# Reading a nanobody interface one swap at a time

The target is a PPC domain-containing protein from a Marinimicrobia bacterium, and the binder is a nanobody. Every structure and every outcome described here is computed, and nothing has been measured in a lab.

Target sequence: MNGQLSGIGAIKEIEVGAYDLAQKEYVTKKFDEIWELTSYQGNVLLKDGKPFIHAHITISNHSLDVKGGHLFEAQVGVVGEFILRKINTDGKREFDPAIGLACAAFN

Starting nanobody sequence: EVQLQESGGGLVQAGGSLRLSCAASGSNIRNYNVGWYRQAPGKQREVVAVILLKVIILYVDSVKGRFTISRDNAKNTVYLQMNSLKPEDTAVYYCNVSKPGNPDYDEWGKGTLVTVSS

Residues are numbered sequentially along each chain, so the nanobody numbers may not match antibody numbering schemes.

The target's site is mostly a strand surface with two characters. One is greasy: L5, Y40, F52, I53, L71, F72, F82 and L84, with M1 at the edge. The other is charged: the lysines K47, K50 and K86, and the acids E13 and E73, with the polar Q75 nearby.

In the starting model, the binder's CDR2 covers much of the greasy part. Its L52 and L53 sit on the target's I53, its I56 on L5, and its L58 on M1 and L84. Three binder aspartates pair with target lysines: D61 with K86, D104 with K47, and D106 with K50. The binder's N31 and K54 both hydrogen-bond to the target's Q75.

Each design below changes the best one so far, called the parent.

## 1. L to F at position 58, D to W at position 104

Can two aromatic rings replace a leucine and an acid? In the parent, L58 in CDR2 rests on the target's M1 and L84, while D104 in CDR3 forms a salt bridge with K47.

Result: the design ranks worse, and the parent stays. The model doesn't place either new side chain with confidence, so there are no new contacts to read. One likely factor is charge, since tryptophan cannot pair with K47 as an aspartate does, but the two swaps are not separated.

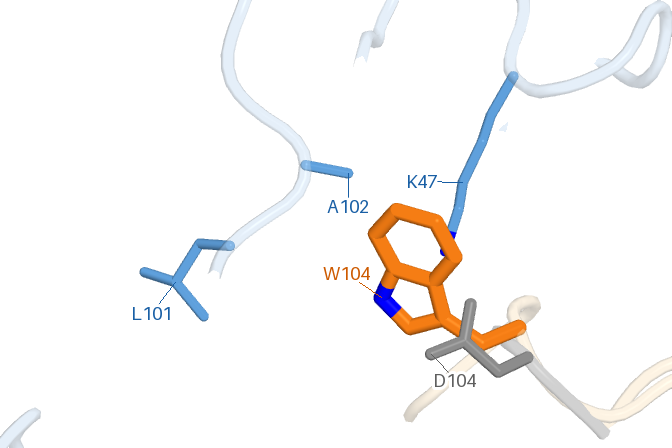
D to W at position 104, laid onto the parent's pose, with the old side chain in gray, the new one in orange and the target's K47, L101 and A102 in blue. Throughout, dashed lines are the polar contacts of just the one model drawn; a bond that most other predictions lack is treated as absent in the text.

## 2. N to W at position 96

What does a large ring do at the base of CDR3? N96 makes only slight contact with the target's K50.

Result: a predicted loss, and this swap is dropped. The pose is too uncertain to show where W96 goes. Tryptophan is far bulkier than asparagine, so crowding is a reasonable guess, though the contacts cannot confirm it.

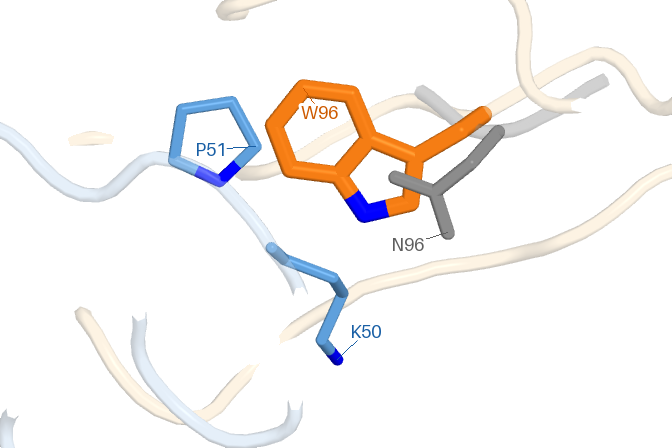
N to W at position 96, near the target's K50 and P51.

## 3. N to R at position 31, L to N at position 58

How does the site take a positive charge in CDR1 together with a polar residue in CDR2? N31 hydrogen-bonds to the target's Q75, and L58 covers M1 and L84.

Result: predicted affinity falls, and the parent is unchanged. Neither new residue has a trustworthy position. Asparagine is a poor chemical match for greasy M1 and L84, which may contribute, but the part played by R31 is unknown.

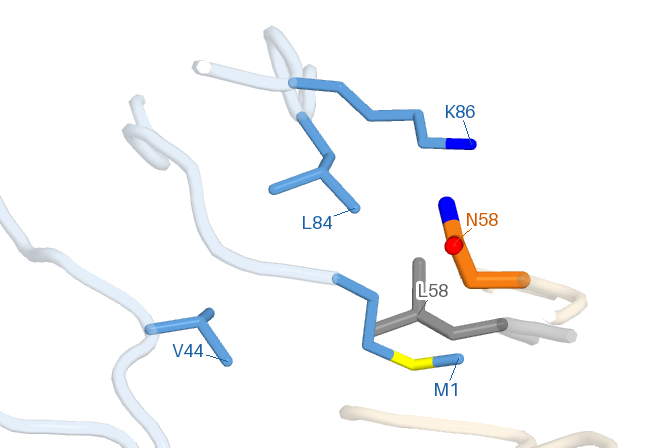
L to N at position 58, with the target's M1, V44, L84 and K86.

## 4. L to T at position 52, L to N at position 53, P to G at position 103

Does the binder need all its nonpolar bulk here? L52 and L53 in CDR2 both sit on the target's I53, with L53 also reaching Y40. P103 in CDR3 lies against F52.

Result: the triple swap ranks worse and is not kept. The new side chains cannot be placed reliably. Together the swaps remove much nonpolar surface facing a greasy patch, which probably costs something, but the loss cannot be assigned to any one of them.

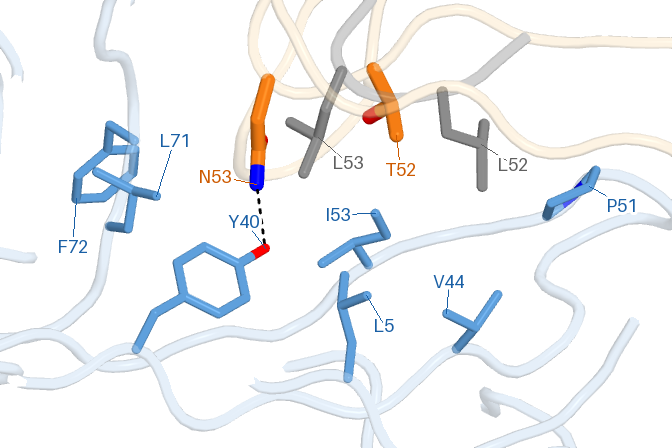
L to T at position 52 and L to N at position 53, with the target's L5, Y40, V44, P51, I53, L71 and F72.

## 5. I to M at position 56

Is one nonpolar side chain as good as another in the middle of CDR2? I56 packs against the target's L5.

Result: predicted affinity is lower, so I56 remains. This swap is alone, so the loss belongs to it. No dependable contacts are modelled for M56. Methionine is still nonpolar but longer and more flexible, and it may fill the space less well.

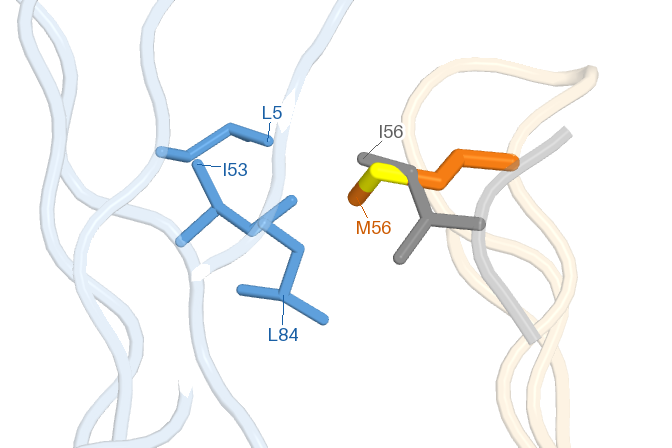
I to M at position 56, with the target's L5, I53 and L84.

## 6. G to M at position 101

What happens when a bare glycine in CDR3 gains a long side chain? G101 contributes a hydrogen bond between its own backbone and that of the target's F72.

Result: the design ranks about level with the parent, which is retained. M101 now lies against the target's L71, A74 and F82, while the backbone bond is gone. The new nonpolar contact may roughly offset that loss.

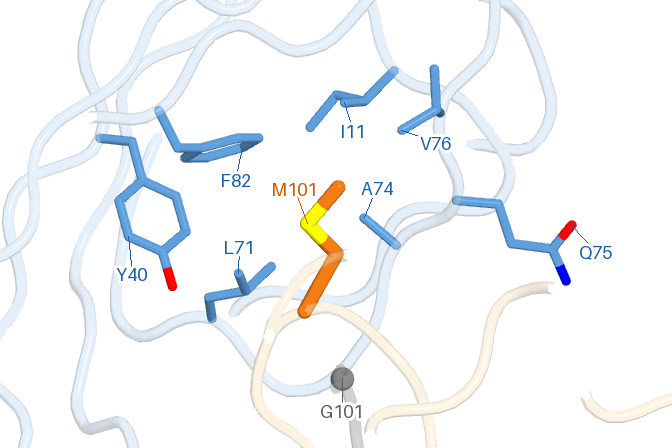
G to M at position 101, with the old binder laid onto the new pose and the target's I11, Y40, L71, A74, Q75, V76 and F82.

## 7. L to Y at position 58, Y to V at position 59

Can the bulk at the end of CDR2 be rearranged? L58 covers the target's M1 and L84, and neighboring Y59 only grazes M1.

Result: a predicted loss, and both swaps are left behind. The model gives no firm placement for either residue, so the contacts offer no explanation. Tyrosine is larger and more polar than leucine, which may suit this greasy spot less well.

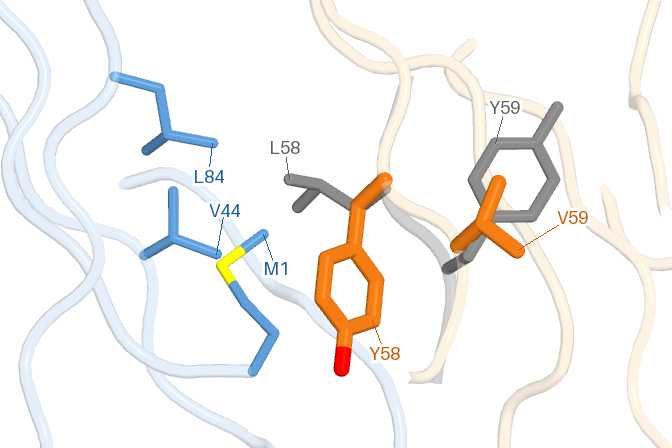
L to Y at position 58 and Y to V at position 59, with the target's M1, V44 and L84.

## 8. V to I at position 55

Does one extra carbon matter in CDR2? V55 has no lasting contact with the target.

Result: this design ranks better and becomes the new parent, carrying I55. The isoleucine reaches the target's Q75, V76 and F82. Nearby, L52 now touches P51 and L53 touches L71, while K54 trades its hydrogen bond to Q75 for contact with E73. L58 loses L84. The larger nonpolar side chain probably helps by covering more of the surface.

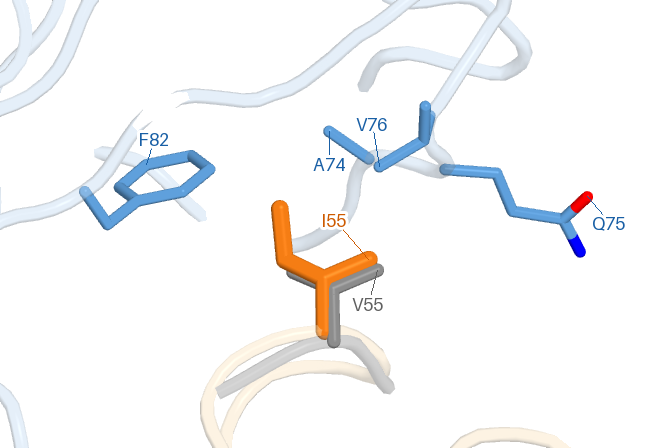
V to I at position 55, with the old binder laid onto the new pose and the target's A74, Q75, V76 and F82.

## 9. L to Q at position 52, L to W at position 53, I to L at position 55

How much can CDR2 change at once? In the parent, L52 meets the target's P51 and I53, L53 meets I53 and L71, and I55 meets Q75, V76 and F82.

Result: predicted affinity falls sharply, and the parent keeps all three residues. None of the replacements is positioned with confidence. Polar Q52 and bulky W53 are both large departures from leucine, so a poor fit is plausible, but the swaps cannot be ranked against each other.

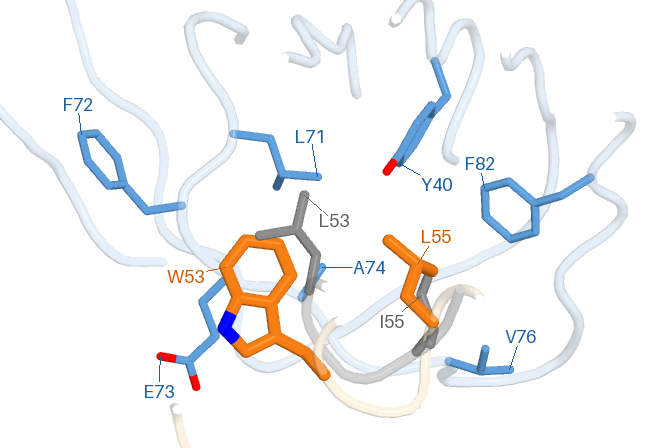
L to W at position 53 and I to L at position 55, laid onto the parent's pose, with the target's Y40, L71, F72, E73, A74, V76 and F82.

## 10. L to Q at position 53, K to G at position 54, P to Y at position 100

Can hydrogen bonding do more here than grease and charge? L53 touches the target's I53 and L71. K54 forms a salt bridge with E73, and P100 in CDR3 only brushes F52 and F72.

Result: a large predicted gain, and all three swaps go forward. Q53 still touches I53 and L71, and its side chain adds hydrogen bonds to Y40 and to the backbone of L71. Its own backbone also bonds to that of A74. Y100 settles on K47 and F52 and hydrogen-bonds to the backbone of P51. G54 gives up the salt bridge. The new polar contacts at 53 and 100 probably outweigh that, though the trio is never split.

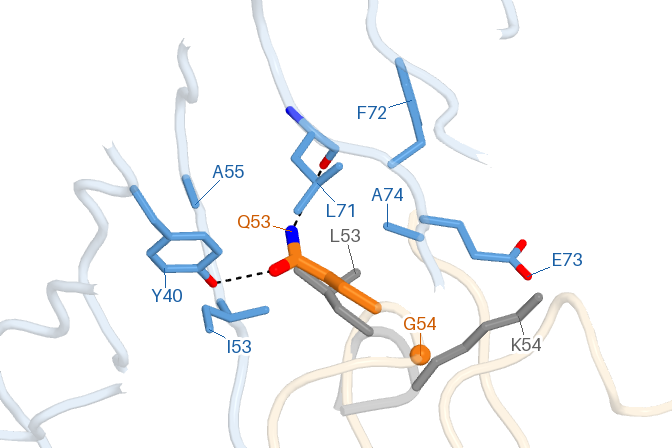
L to Q at position 53 and K to G at position 54, with the target's Y40, I53, A55, L71, F72, E73 and A74.

## 11. L to I at position 58, Y to F at position 100

Does the hydroxyl on Y100 matter? Y100 touches the target's K47 and F52 and hydrogen-bonds to the backbone of P51. L58 now sits on M1 and V44.

Result: the pair ranks worse, so L58 and Y100 stay. I58 finds M1 and L84, while F100 moves to F72 and E73. Phenylalanine has no hydroxyl and cannot make the bond to P51, a likely part of the cost, although the swap at 58 may share it.

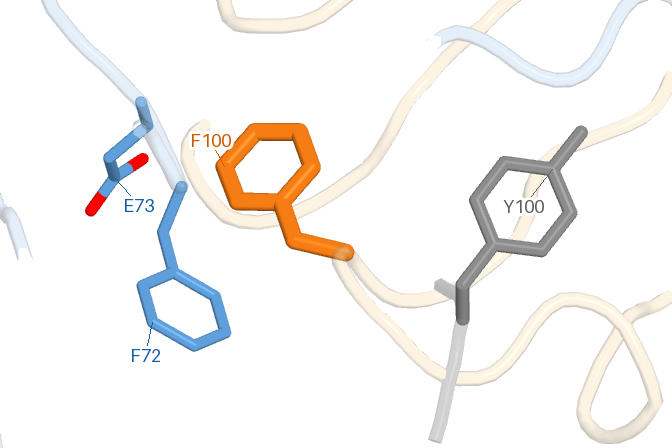
Y to F at position 100, with the old binder laid onto the new pose and the target's F72 and E73.

## 12. L to V at position 52, S to I at position 98

What if CDR2 is trimmed slightly while CDR3 gains a nonpolar residue? L52 sits on the target's I53, and S98 hardly meets K50.

Result: predicted affinity is lower, and neither swap is adopted. V52 keeps its contact with I53, and I98 gains one with K50. However, Y100 loses K47, F52 and its hydrogen bond to P51. That lost anchor is the clearest clue, but the model does not show which swap disturbs it.

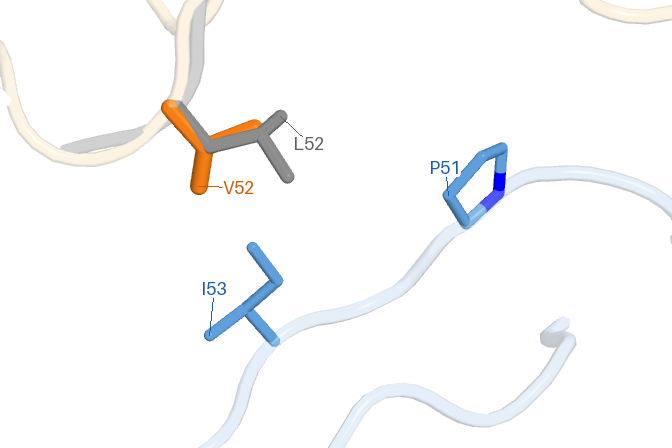
L to V at position 52, with the target's P51 and I53.

## 13. L to Y at position 52, I to L at position 56, D to W at position 106

Could more contact make up for a lost charge pair? L52 touches the target's I53, and I56 now covers L5, Y40, I53 and F82. D106 in CDR3 holds a salt bridge with K50.

Result: another predicted loss, with the parent unchanged. Y52 gains P51 and a hydrogen bond to its backbone, but L56 no longer reaches Y40. W106 lies on K50 without an opposite charge to offer it, which may be part of the cost of this bundle.

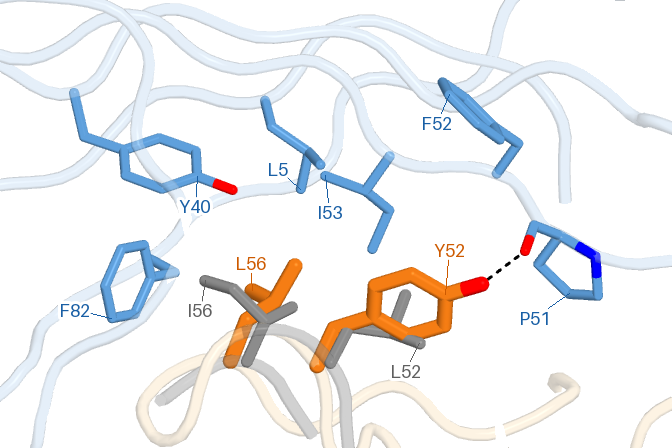
L to Y at position 52 and I to L at position 56, with the target's L5, Y40, P51, F52, I53 and F82.

## 14. R to K at position 30, G to R at position 54

Where should a positive charge sit near the target's acids? R30 in CDR1 forms a salt bridge with E13, while G54 in CDR2 only skims A74 and Q75.

Result: the design ranks better, and K30 and R54 join the parent. K30 has no lasting contact, but R54 forms salt bridges with both E13 and E73 and hydrogen-bonds to Q75. I55 loses touch with Y40 and F82. A positive side chain between two acids is a sensible reason for the gain, though the swaps arrive together.

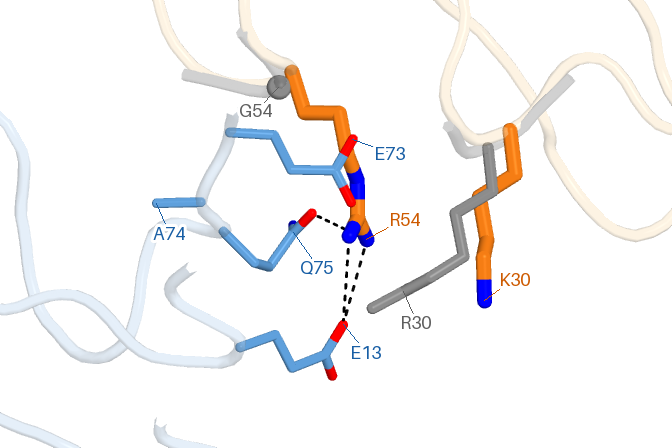
R to K at position 30 and G to R at position 54, with the target's E13, E73, A74 and Q75.

## 15. G to Y at position 101, N to H at position 102

Is there room for value at the tip of CDR3? In this parent, neither G101 nor N102 has a steady contact with the target.

Result: predicted affinity is essentially unchanged, and the parent keeps G101 and N102. Y101 gains the target's Y26, H70 and F72, while H102 still touches nothing consistently. N96 also picks up K50. Why these additions bring no gain is not clear from the contacts.

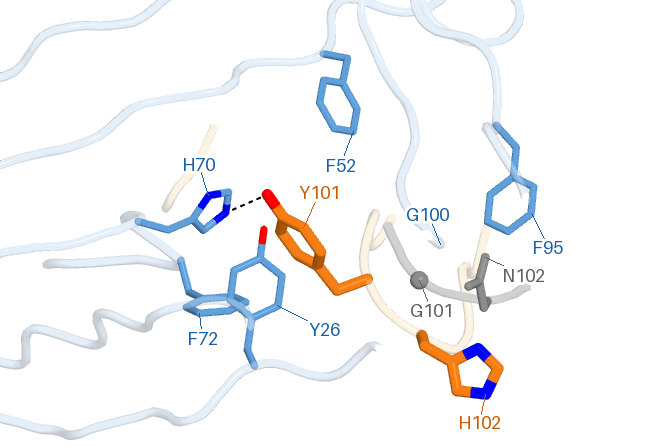
G to Y at position 101 and N to H at position 102, with the target's Y26, F52, H70, F72, F95 and G100.

## 16. N to E at position 31, R to E at position 54, Y to F at position 59

What if the charge facing the acids is reversed? N31 touches the target's E73, R54 bridges E13 and E73, and Y59 barely meets M1.

Result: this design ranks worse, and R54 stays with its neighbors. E54 keeps a hydrogen bond to Q75 but now sits near E73, a like charge, and E31 has no steady contact. Q53 also loses Y40 and L71. Repulsion between acids likely contributes, but the three swaps are not tested apart.

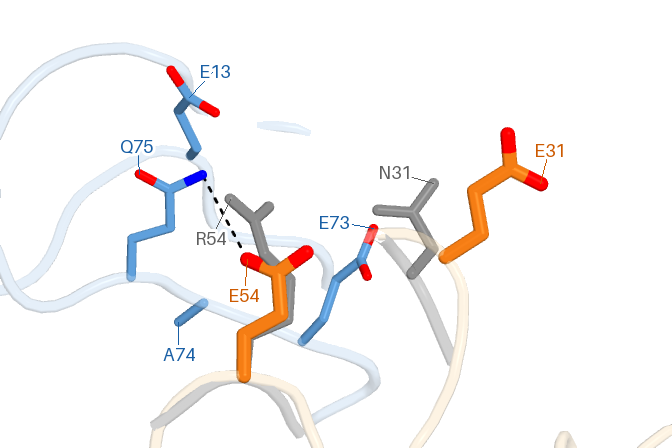
N to E at position 31 and R to E at position 54, with the target's E13, E73, A74 and Q75.

## 17. Q to L at position 53, Y to T at position 100

Do the polar groups at 53 and 100 need their present side chains? Q53 hydrogen-bonds to the target's Y40 and to the backbone of L71, and Y100 to the backbone of P51.

Result: predicted affinity falls, and Q53 and Y100 remain. L53 keeps only its contacts with I53 and L71, and T100 only F52. Leucine cannot form side-chain hydrogen bonds, and threonine is much smaller than tyrosine, so both swaps may cost something.

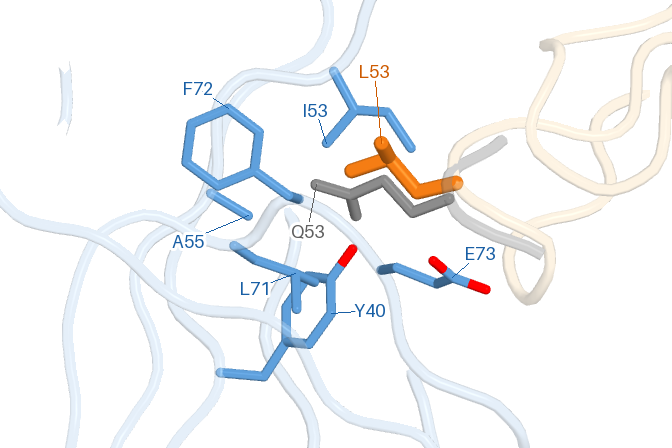
Q to L at position 53, with the target's Y40, I53, A55, L71, F72 and E73.

## 18. Q to R at position 53, I to Y at position 55

Can larger polar side chains improve the center of CDR2? Q53 has its hydrogen bonds to Y40, L71 and A74, and I55 rests on the target's A74 and Q75.

Result: a large predicted loss, and the parent stands. The whole pose shifts. R53 still bonds to the backbones of L71 and F72, and Y55 bonds to Y40, yet R54 loses both salt bridges. The extra bulk may force the shift, but which residue drives it is unresolved.

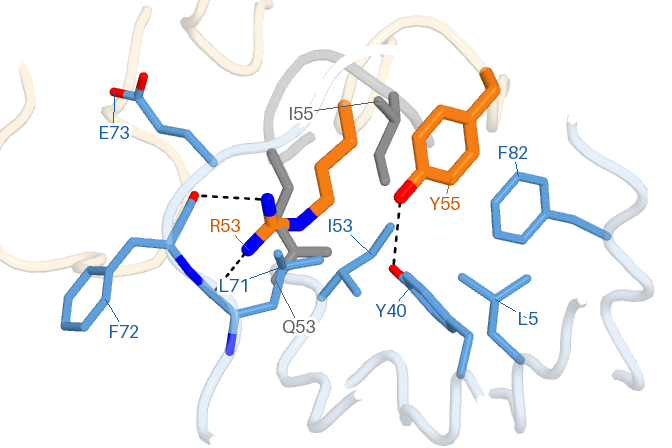
Q to R at position 53 and I to Y at position 55, with the target's L5, Y40, I53, L71, F72, E73 and F82.

## The best design, and what this target wants

The best design is the parent left standing after the last comparison. Relative to the start it carries K30, Q53, R54, I55 and Y100, and it ranks far better by prediction.

Final nanobody sequence: EVQLQESGGGLVQAGGSLRLSCAASGSNIKNYNVGWYRQAPGKQREVVAVILQRIIILYVDSVKGRFTISRDNAKNTVYLQMNSLKPEDTAVYYCNVSKYGNPDYDEWGKGTLVTVSS

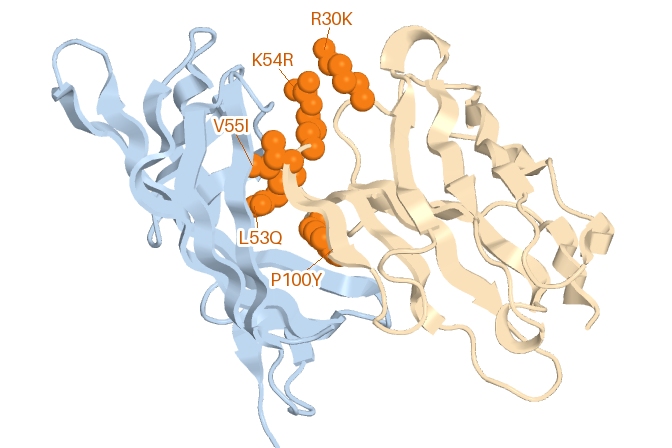
The whole final complex, with the target in pale blue, the binder in pale orange and the side chains that differ from the start as orange spheres.

The predictions favor a CDR2 that is greasy but exact. Leucine at 52 and 58 and isoleucine at 56 face the target's nonpolar strands, and no replacement tried at these positions ranks better. Only methionine at 56 is tested alone; the others come in groups. At 55, isoleucine beats valine in a clean comparison, while leucine and tyrosine appear only in designs that fall far behind.

Position 53 favors glutamine, which can touch the greasy surface and hydrogen-bond to Y40 and L71. Position 100 favors tyrosine, which combines an aromatic ring with a hydroxyl that can reach P51's backbone. Both enter as part of a group, so their separate shares are uncertain.

Charge should answer charge. A positive residue at 54 suits the target's E13 and E73, and glutamate there looks like a poor choice. Aspartates at 104 and 106 suit K47 and K50, and the designs that put tryptophan in their place rank worse, though always alongside other swaps. D61, paired with K86, is never varied.

Position 101 seems tolerant, since larger side chains there add contacts without a predicted gain. Position 96 is less forgiving of tryptophan. On this evidence, the things to avoid are bulk in tight places, acids facing E13 and E73, and any change that costs Y100 or R54 its hold.